# A minibinder against a LysM protein

How does a small helical protein hold on to a surface that mixes exposed hydrophobic side chains with acidic groups and a polar loop? It has to cover the greasy parts without stranding the charges and backbone groups beside them. That was the problem posed by our target, a LysM peptidoglycan-binding domain-containing protein from Pseudonocardia.

The target sequence: MMSAGAVVGLGSVAEAAGGATARSAVPAATAEVTVRTGDTMWDVARRSAPGVDVSAVVERIVADNGLSTVSLRPGQILRVPAG

The starting binder, 64 residues in three helices: MSDEEDEEIRRAIRIIIMLIERAIKKGASEEEIIRIVREFARDGPPEIAQIAEIIIREIKKAFS

All structures and binding effects here were predicted by evaluating computer-generated interfaces, and none was measured.

At the start, binder helix 1 ran from the target's acidic D53 and E59, past its V58 and V62, to its loop around S68. Helix 2 met that loop and target W42. A script chose the mutations, each time on the best design so far, the current lead.

## The binder's ends and its charged patch

With M1S+D3L, predicted affinity rose sharply, and this design became the current lead. Neither position had a steady contact with the target, before or after. Elsewhere, binder I13, I17 and I24 gained packing against target A17, A14 and M2, respectively, while binder K26 lost target S68. The effect may have been indirect, and we could not assign it to either mutation.

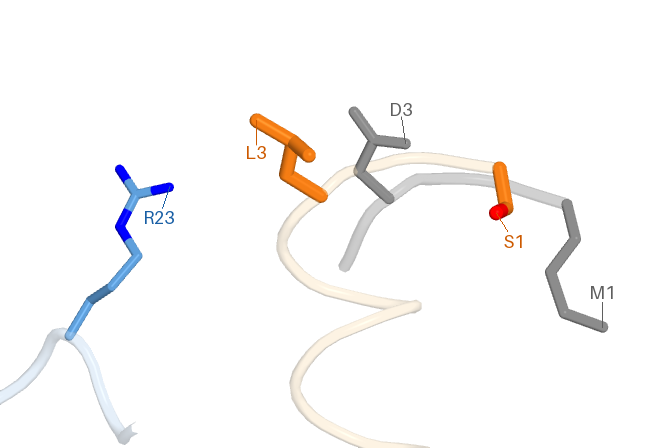
D3L and M1S with target R23, showing old side chains in gray, new ones in orange and target residues in blue. Throughout, dashed lines are the polar contacts of just the one model drawn; only those that persist from model to model count as bonds in the text.

Introduced into the lead, I24Y+F63W gave a predicted affinity that was essentially conserved, so the lead stayed. Both positions still packed against target M2, and the tyrosine added a hydrogen bond to its backbone and a contact with target V7. Extra contacts did not translate into a gain.

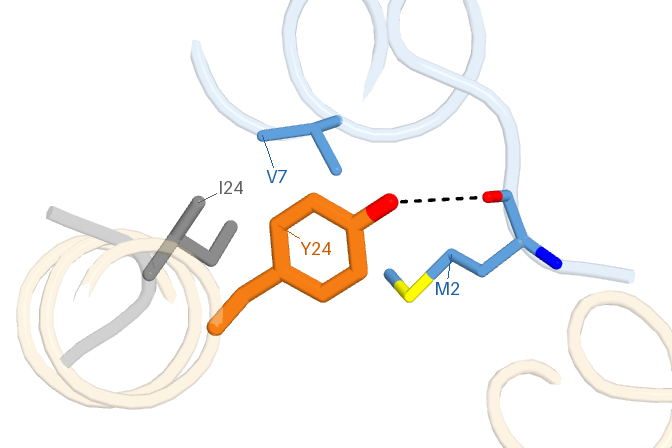
I24Y with target M2 and V7.

According to the prediction, the L3F+R11M variant bound far worse than the lead. Binder R11 had formed salt bridges with target D53 and E59 and a hydrogen bond with S55. The variant could not be placed reliably, but losing that charge seemed a likelier cause than changing position 3, which had no steady contact.

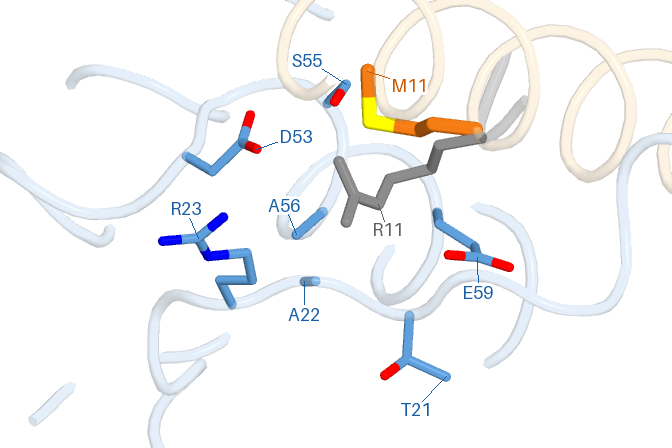
R11M with target D53, S55, A56 and E59, the variant laid onto the earlier design's pose.

Predicted affinity for A62G+F63M stayed about the same, and the lead was retained. Both binder positions let go of target M2, and a backbone hydrogen bond from position 62 to target S3 disappeared. These contacts with the target's N-terminus appeared dispensable.

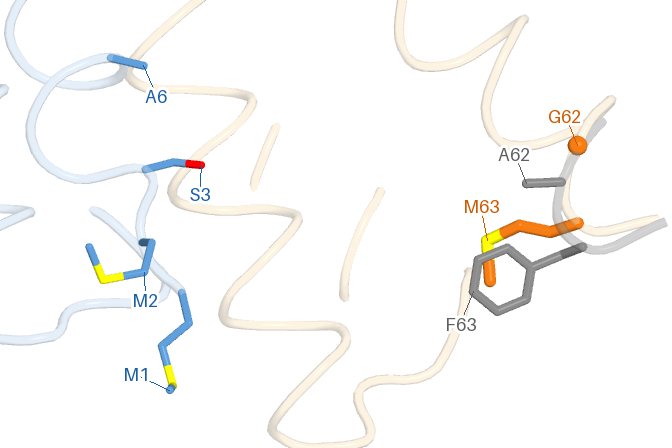
A62G and F63M with target M1, M2, S3 and A6.

As for R11V+R14Y, this binder was predicted to hold the target much more loosely. Both arginines had paired with target E59, and no dependable pose emerged without them. Valine and tyrosine offer no positive charge, which probably left the acidic patch without a partner.

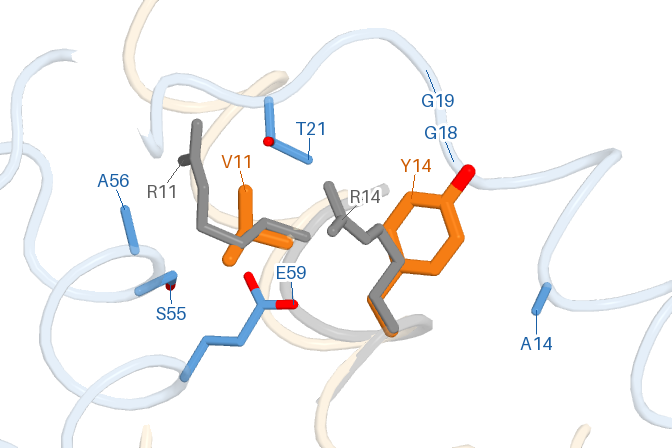
R14Y and R11V with target residues including G18, S55, A56 and E59.

## The hydrophobic center and its borders

The predicted effect of L19Y+F40M was that binding became much weaker. Binder L19 had nestled against target V62, S68 and T69, and binder F40 against target W42 and V70. Tyrosine may have been too bulky, or methionine a poor substitute for a flat ring; the pose was too uncertain to tell.

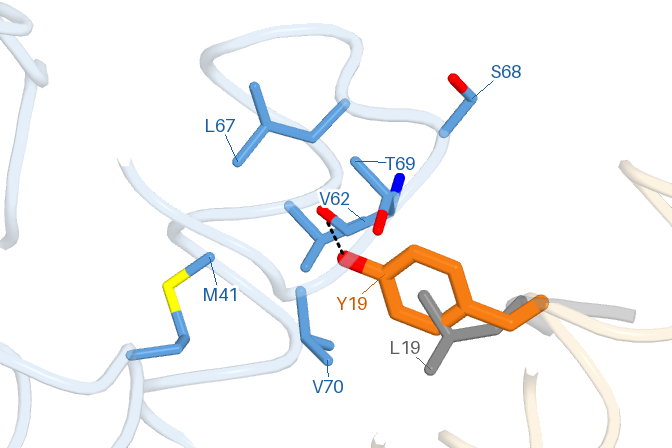
L19Y with target V62, S68, T69 and V70.

With L19D+P45F, predicted affinity fell steeply, again without a trustworthy pose. Aspartate put a charge where leucine had covered target V62, and burying a carboxylate is usually costly. The binder's loop also lost the proline that had rested on target W42, so either mutation could have been responsible.

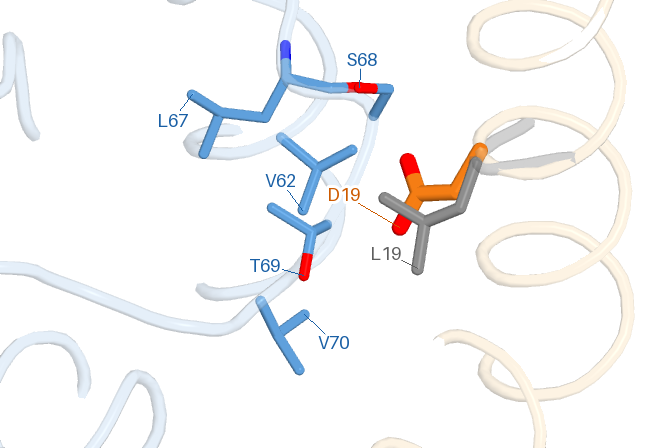
L19D with target V62 and L67 to V70, the variant laid onto the earlier design's pose.

Introducing L19I+R22N improved the predicted affinity, making this the new lead. Isoleucine kept leucine's contacts with target V62, S68 and T69, consistent with a site suited to a medium-sized aliphatic group. Binder R22 had hydrogen-bonded to the backbone of target V62, A63 and L67; the shorter asparagine kept only the L67 bond and packed along G66 to S68. Binder K26 regained target S68, and binder E39 reached target V70. A better fit along the loop was plausible, though neither mutation was tested alone.

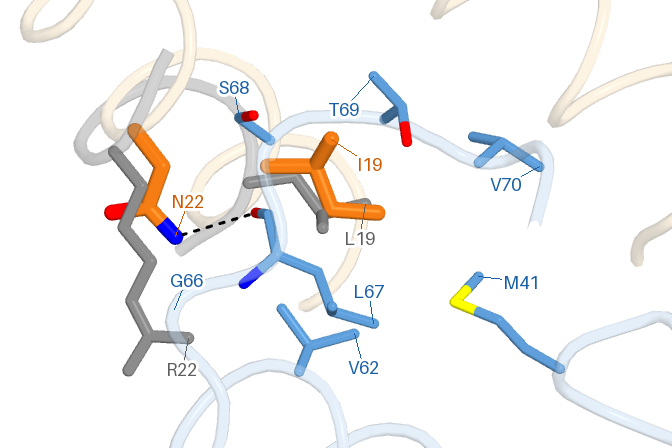
R22N and L19I with target V62 and the loop from G66 to V70.

The R11E+R14H variant was predicted to bind far worse than this new lead. Both arginines had been salt-bridged to target E59. Glutamate reversed one charge and histidine is mostly neutral, so attraction probably gave way to repulsion, although no reliable pose was available to show it.

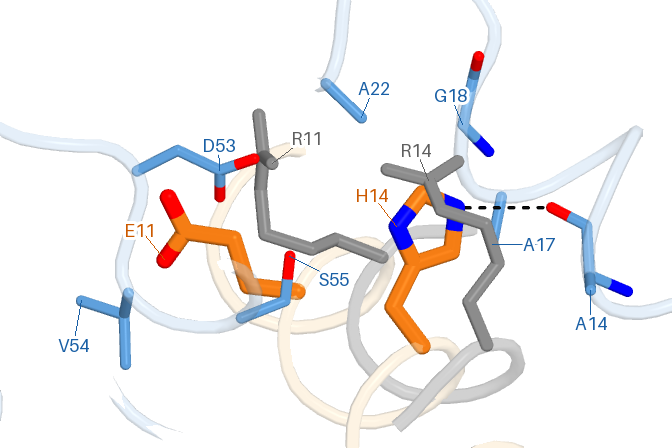
R14H and R11E with target residues including A17, G18, D53 and S55.

Predicted affinity for R14M+I15Y went down a long way, and the binder found no convincing placement. Methionine could not replace the salt bridge from binder R14 to target E59. Tyrosine, meanwhile, may have crowded the spot where binder I15 had fitted against target V58 and E59.

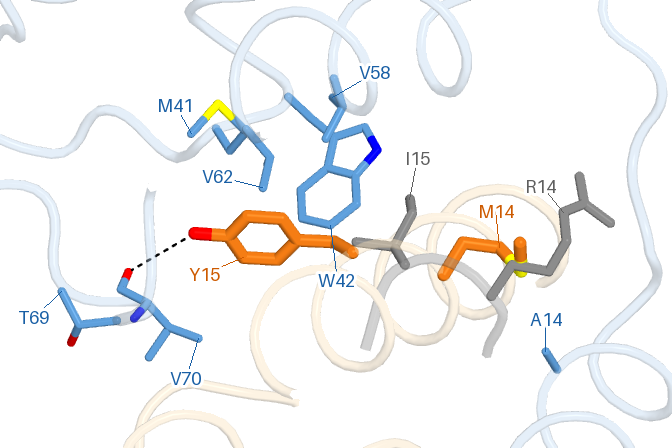
I15Y and R14M with target residues including W42, V58 and V62.

## Around the target's tryptophan and loop

Turning to I24V+P45G, the modelled binding was much looser. Valine still touched target M2, as isoleucine had. Glycine, however, lost proline's contact with target W42, and binder D43 lost that tryptophan too. We could infer that the rigid proline helped hold this loop against the ring, although the valine could not be excluded as a cause.

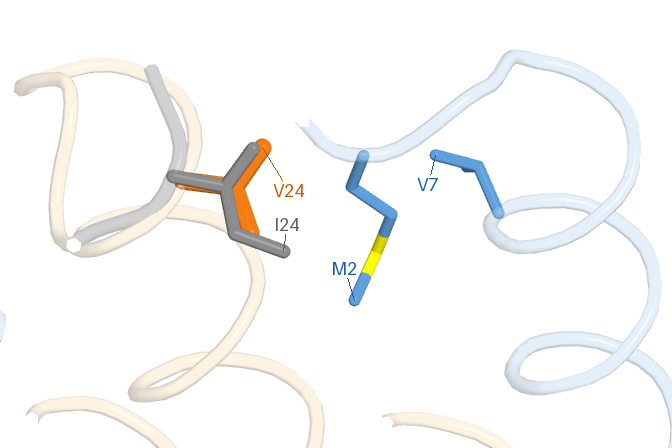
I24V with target M2 and V7.

The effect of M18R+E39F was predicted to be far weaker binding. Arginine kept methionine's contacts with target V62 and A63 but lost E59, and brought a charge to a hydrophobic patch. Binder E39 had packed against target V70 and hydrogen-bonded to S71, whereas phenylalanine only grazed S71.

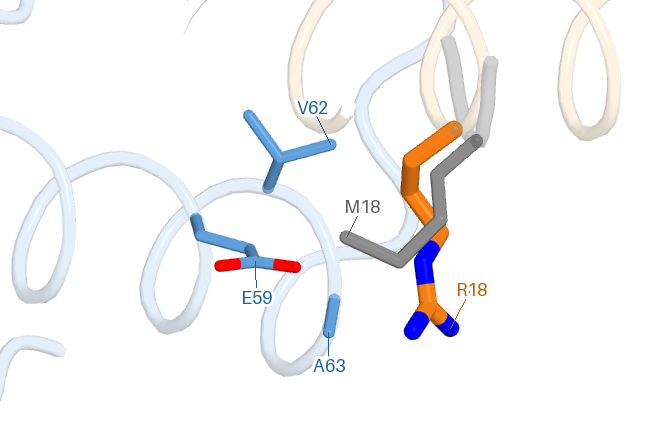
M18R with target E59, V62 and A63.

With E39Y alone, predicted affinity dropped sharply. Tyrosine still lay against target V70, but the hydrogen bond to S71 was gone. Here the loss belonged to a single mutation, suggesting that this edge preferred a flexible, polar carboxylate to a ring. It also meant that the preceding loss need not have come from M18R.

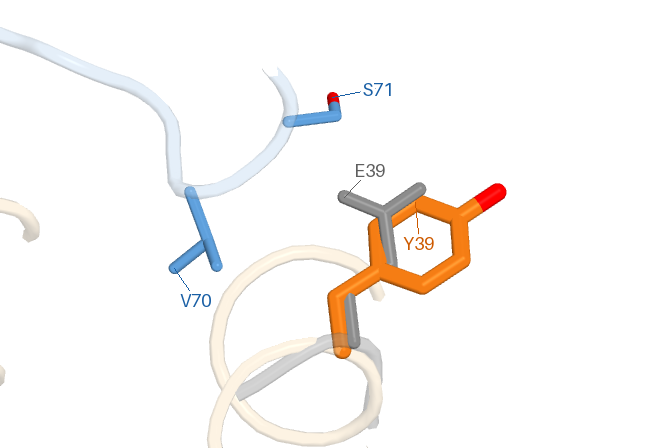
E39Y with target V70 and S71.

Introduced together, K26F+F63G severely compromised the predicted affinity. Phenylalanine at 26 still touched target S68 but could not make lysine's hydrogen bond. Glycine at 63 lost contact with target M1 and M2. Since an earlier design had shed its M2 contact harmlessly, the missing hydrogen bond or glycine's tendency to loosen a helix seemed better explanations.

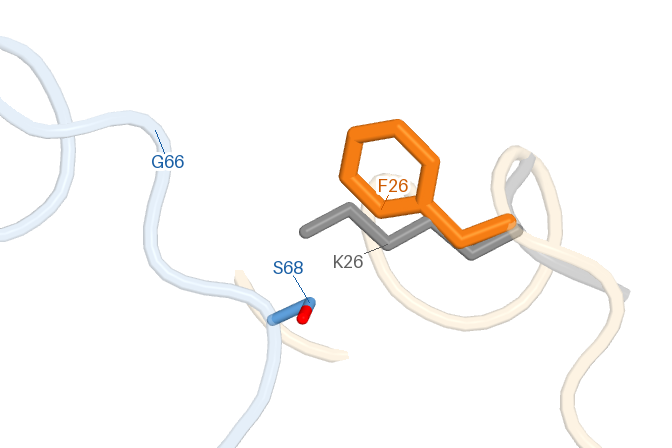
K26F with target G66 and S68, the old binder laid onto the new pose.

## Beside the target's S55

According to the prediction, the A12L variant bound better, and it became the lead. Alanine had made no steady contact, while leucine just brushed target W42 and S55. Binder A23 also gained target S68, and binder N22 lost target G66. Leucine may have filled a little space at the hydrophobic edge, but such light contacts did not fully explain the gain.

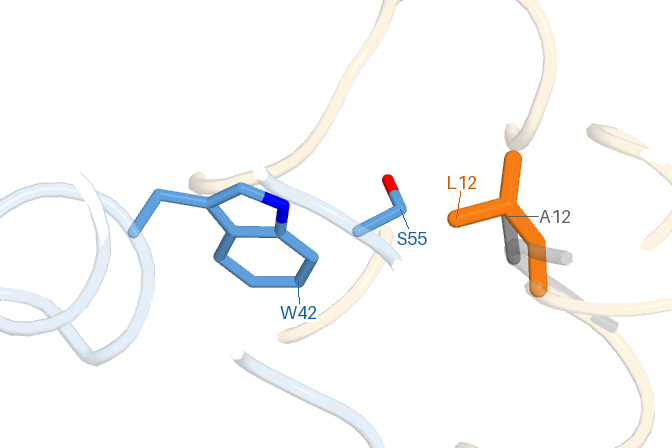
A12L with target W42 and S55.

Predicted affinity for E4L+R11Q went down. Position 4 had no steady target contact in either form. Glutamine kept arginine's packing against target S55 and A56 and hydrogen-bonded to E59, but the salt bridges to D53 and E59 vanished. The loss was milder than in the other designs that replaced R11, perhaps because a neutral hydrogen bond partly stood in for the charge.

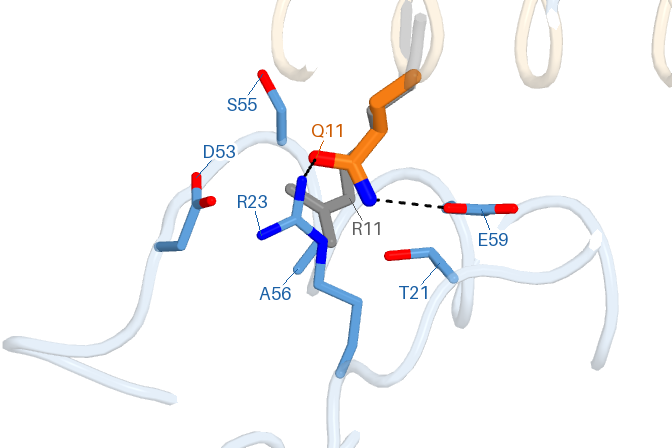
R11Q with target D53, S55, A56 and E59, the old binder laid onto the new pose.

## The whole interface

The best design overall carried M1S+D3L+A12L+L19I+R22N. It had a confidently modelled interface and was predicted to bind far better than the starting binder.

Its sequence: SSLEEDEEIRRLIRIIIMIIENAIKKGASEEEIIRIVREFARDGPPEIAQIAEIIIREIKKAFS

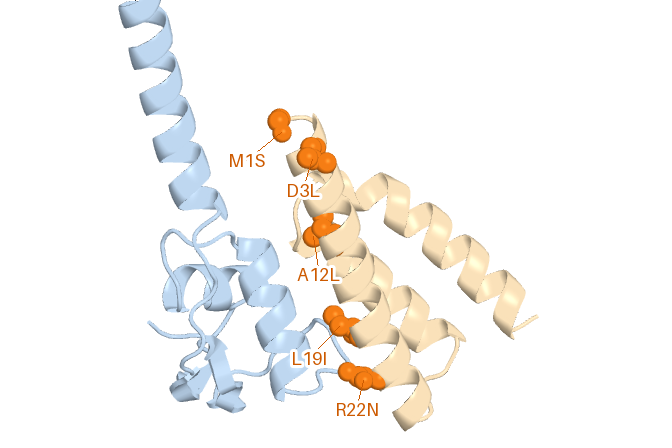
The final complex, with the target in pale blue, the binder in pale orange and the side chains that differ from the start as orange spheres.

So what did this target want? The predictions favored arginines at binder positions 11 and 14, facing the target's D53 and E59. They favored a hydrophobic center, with binder I15, M18 and I19 over target V58, V62 and A63, and binder F40 and P45 against target W42, with leucine at 12 nearby. Along the target's L67 to S71 loop, they favored polar side chains: binder N22, K26 and E39. Contacts with the target's N-terminus seemed to matter little.

The predictions argued against removing either arginine, putting charge or bulky rings at 19, enlarging 15 to tyrosine, replacing P45, or trading the polar residues at 26 and 39 for aromatics. Most of that advice rested on paired mutations; only the gain from A12L and the loss from E39Y were seen in isolation.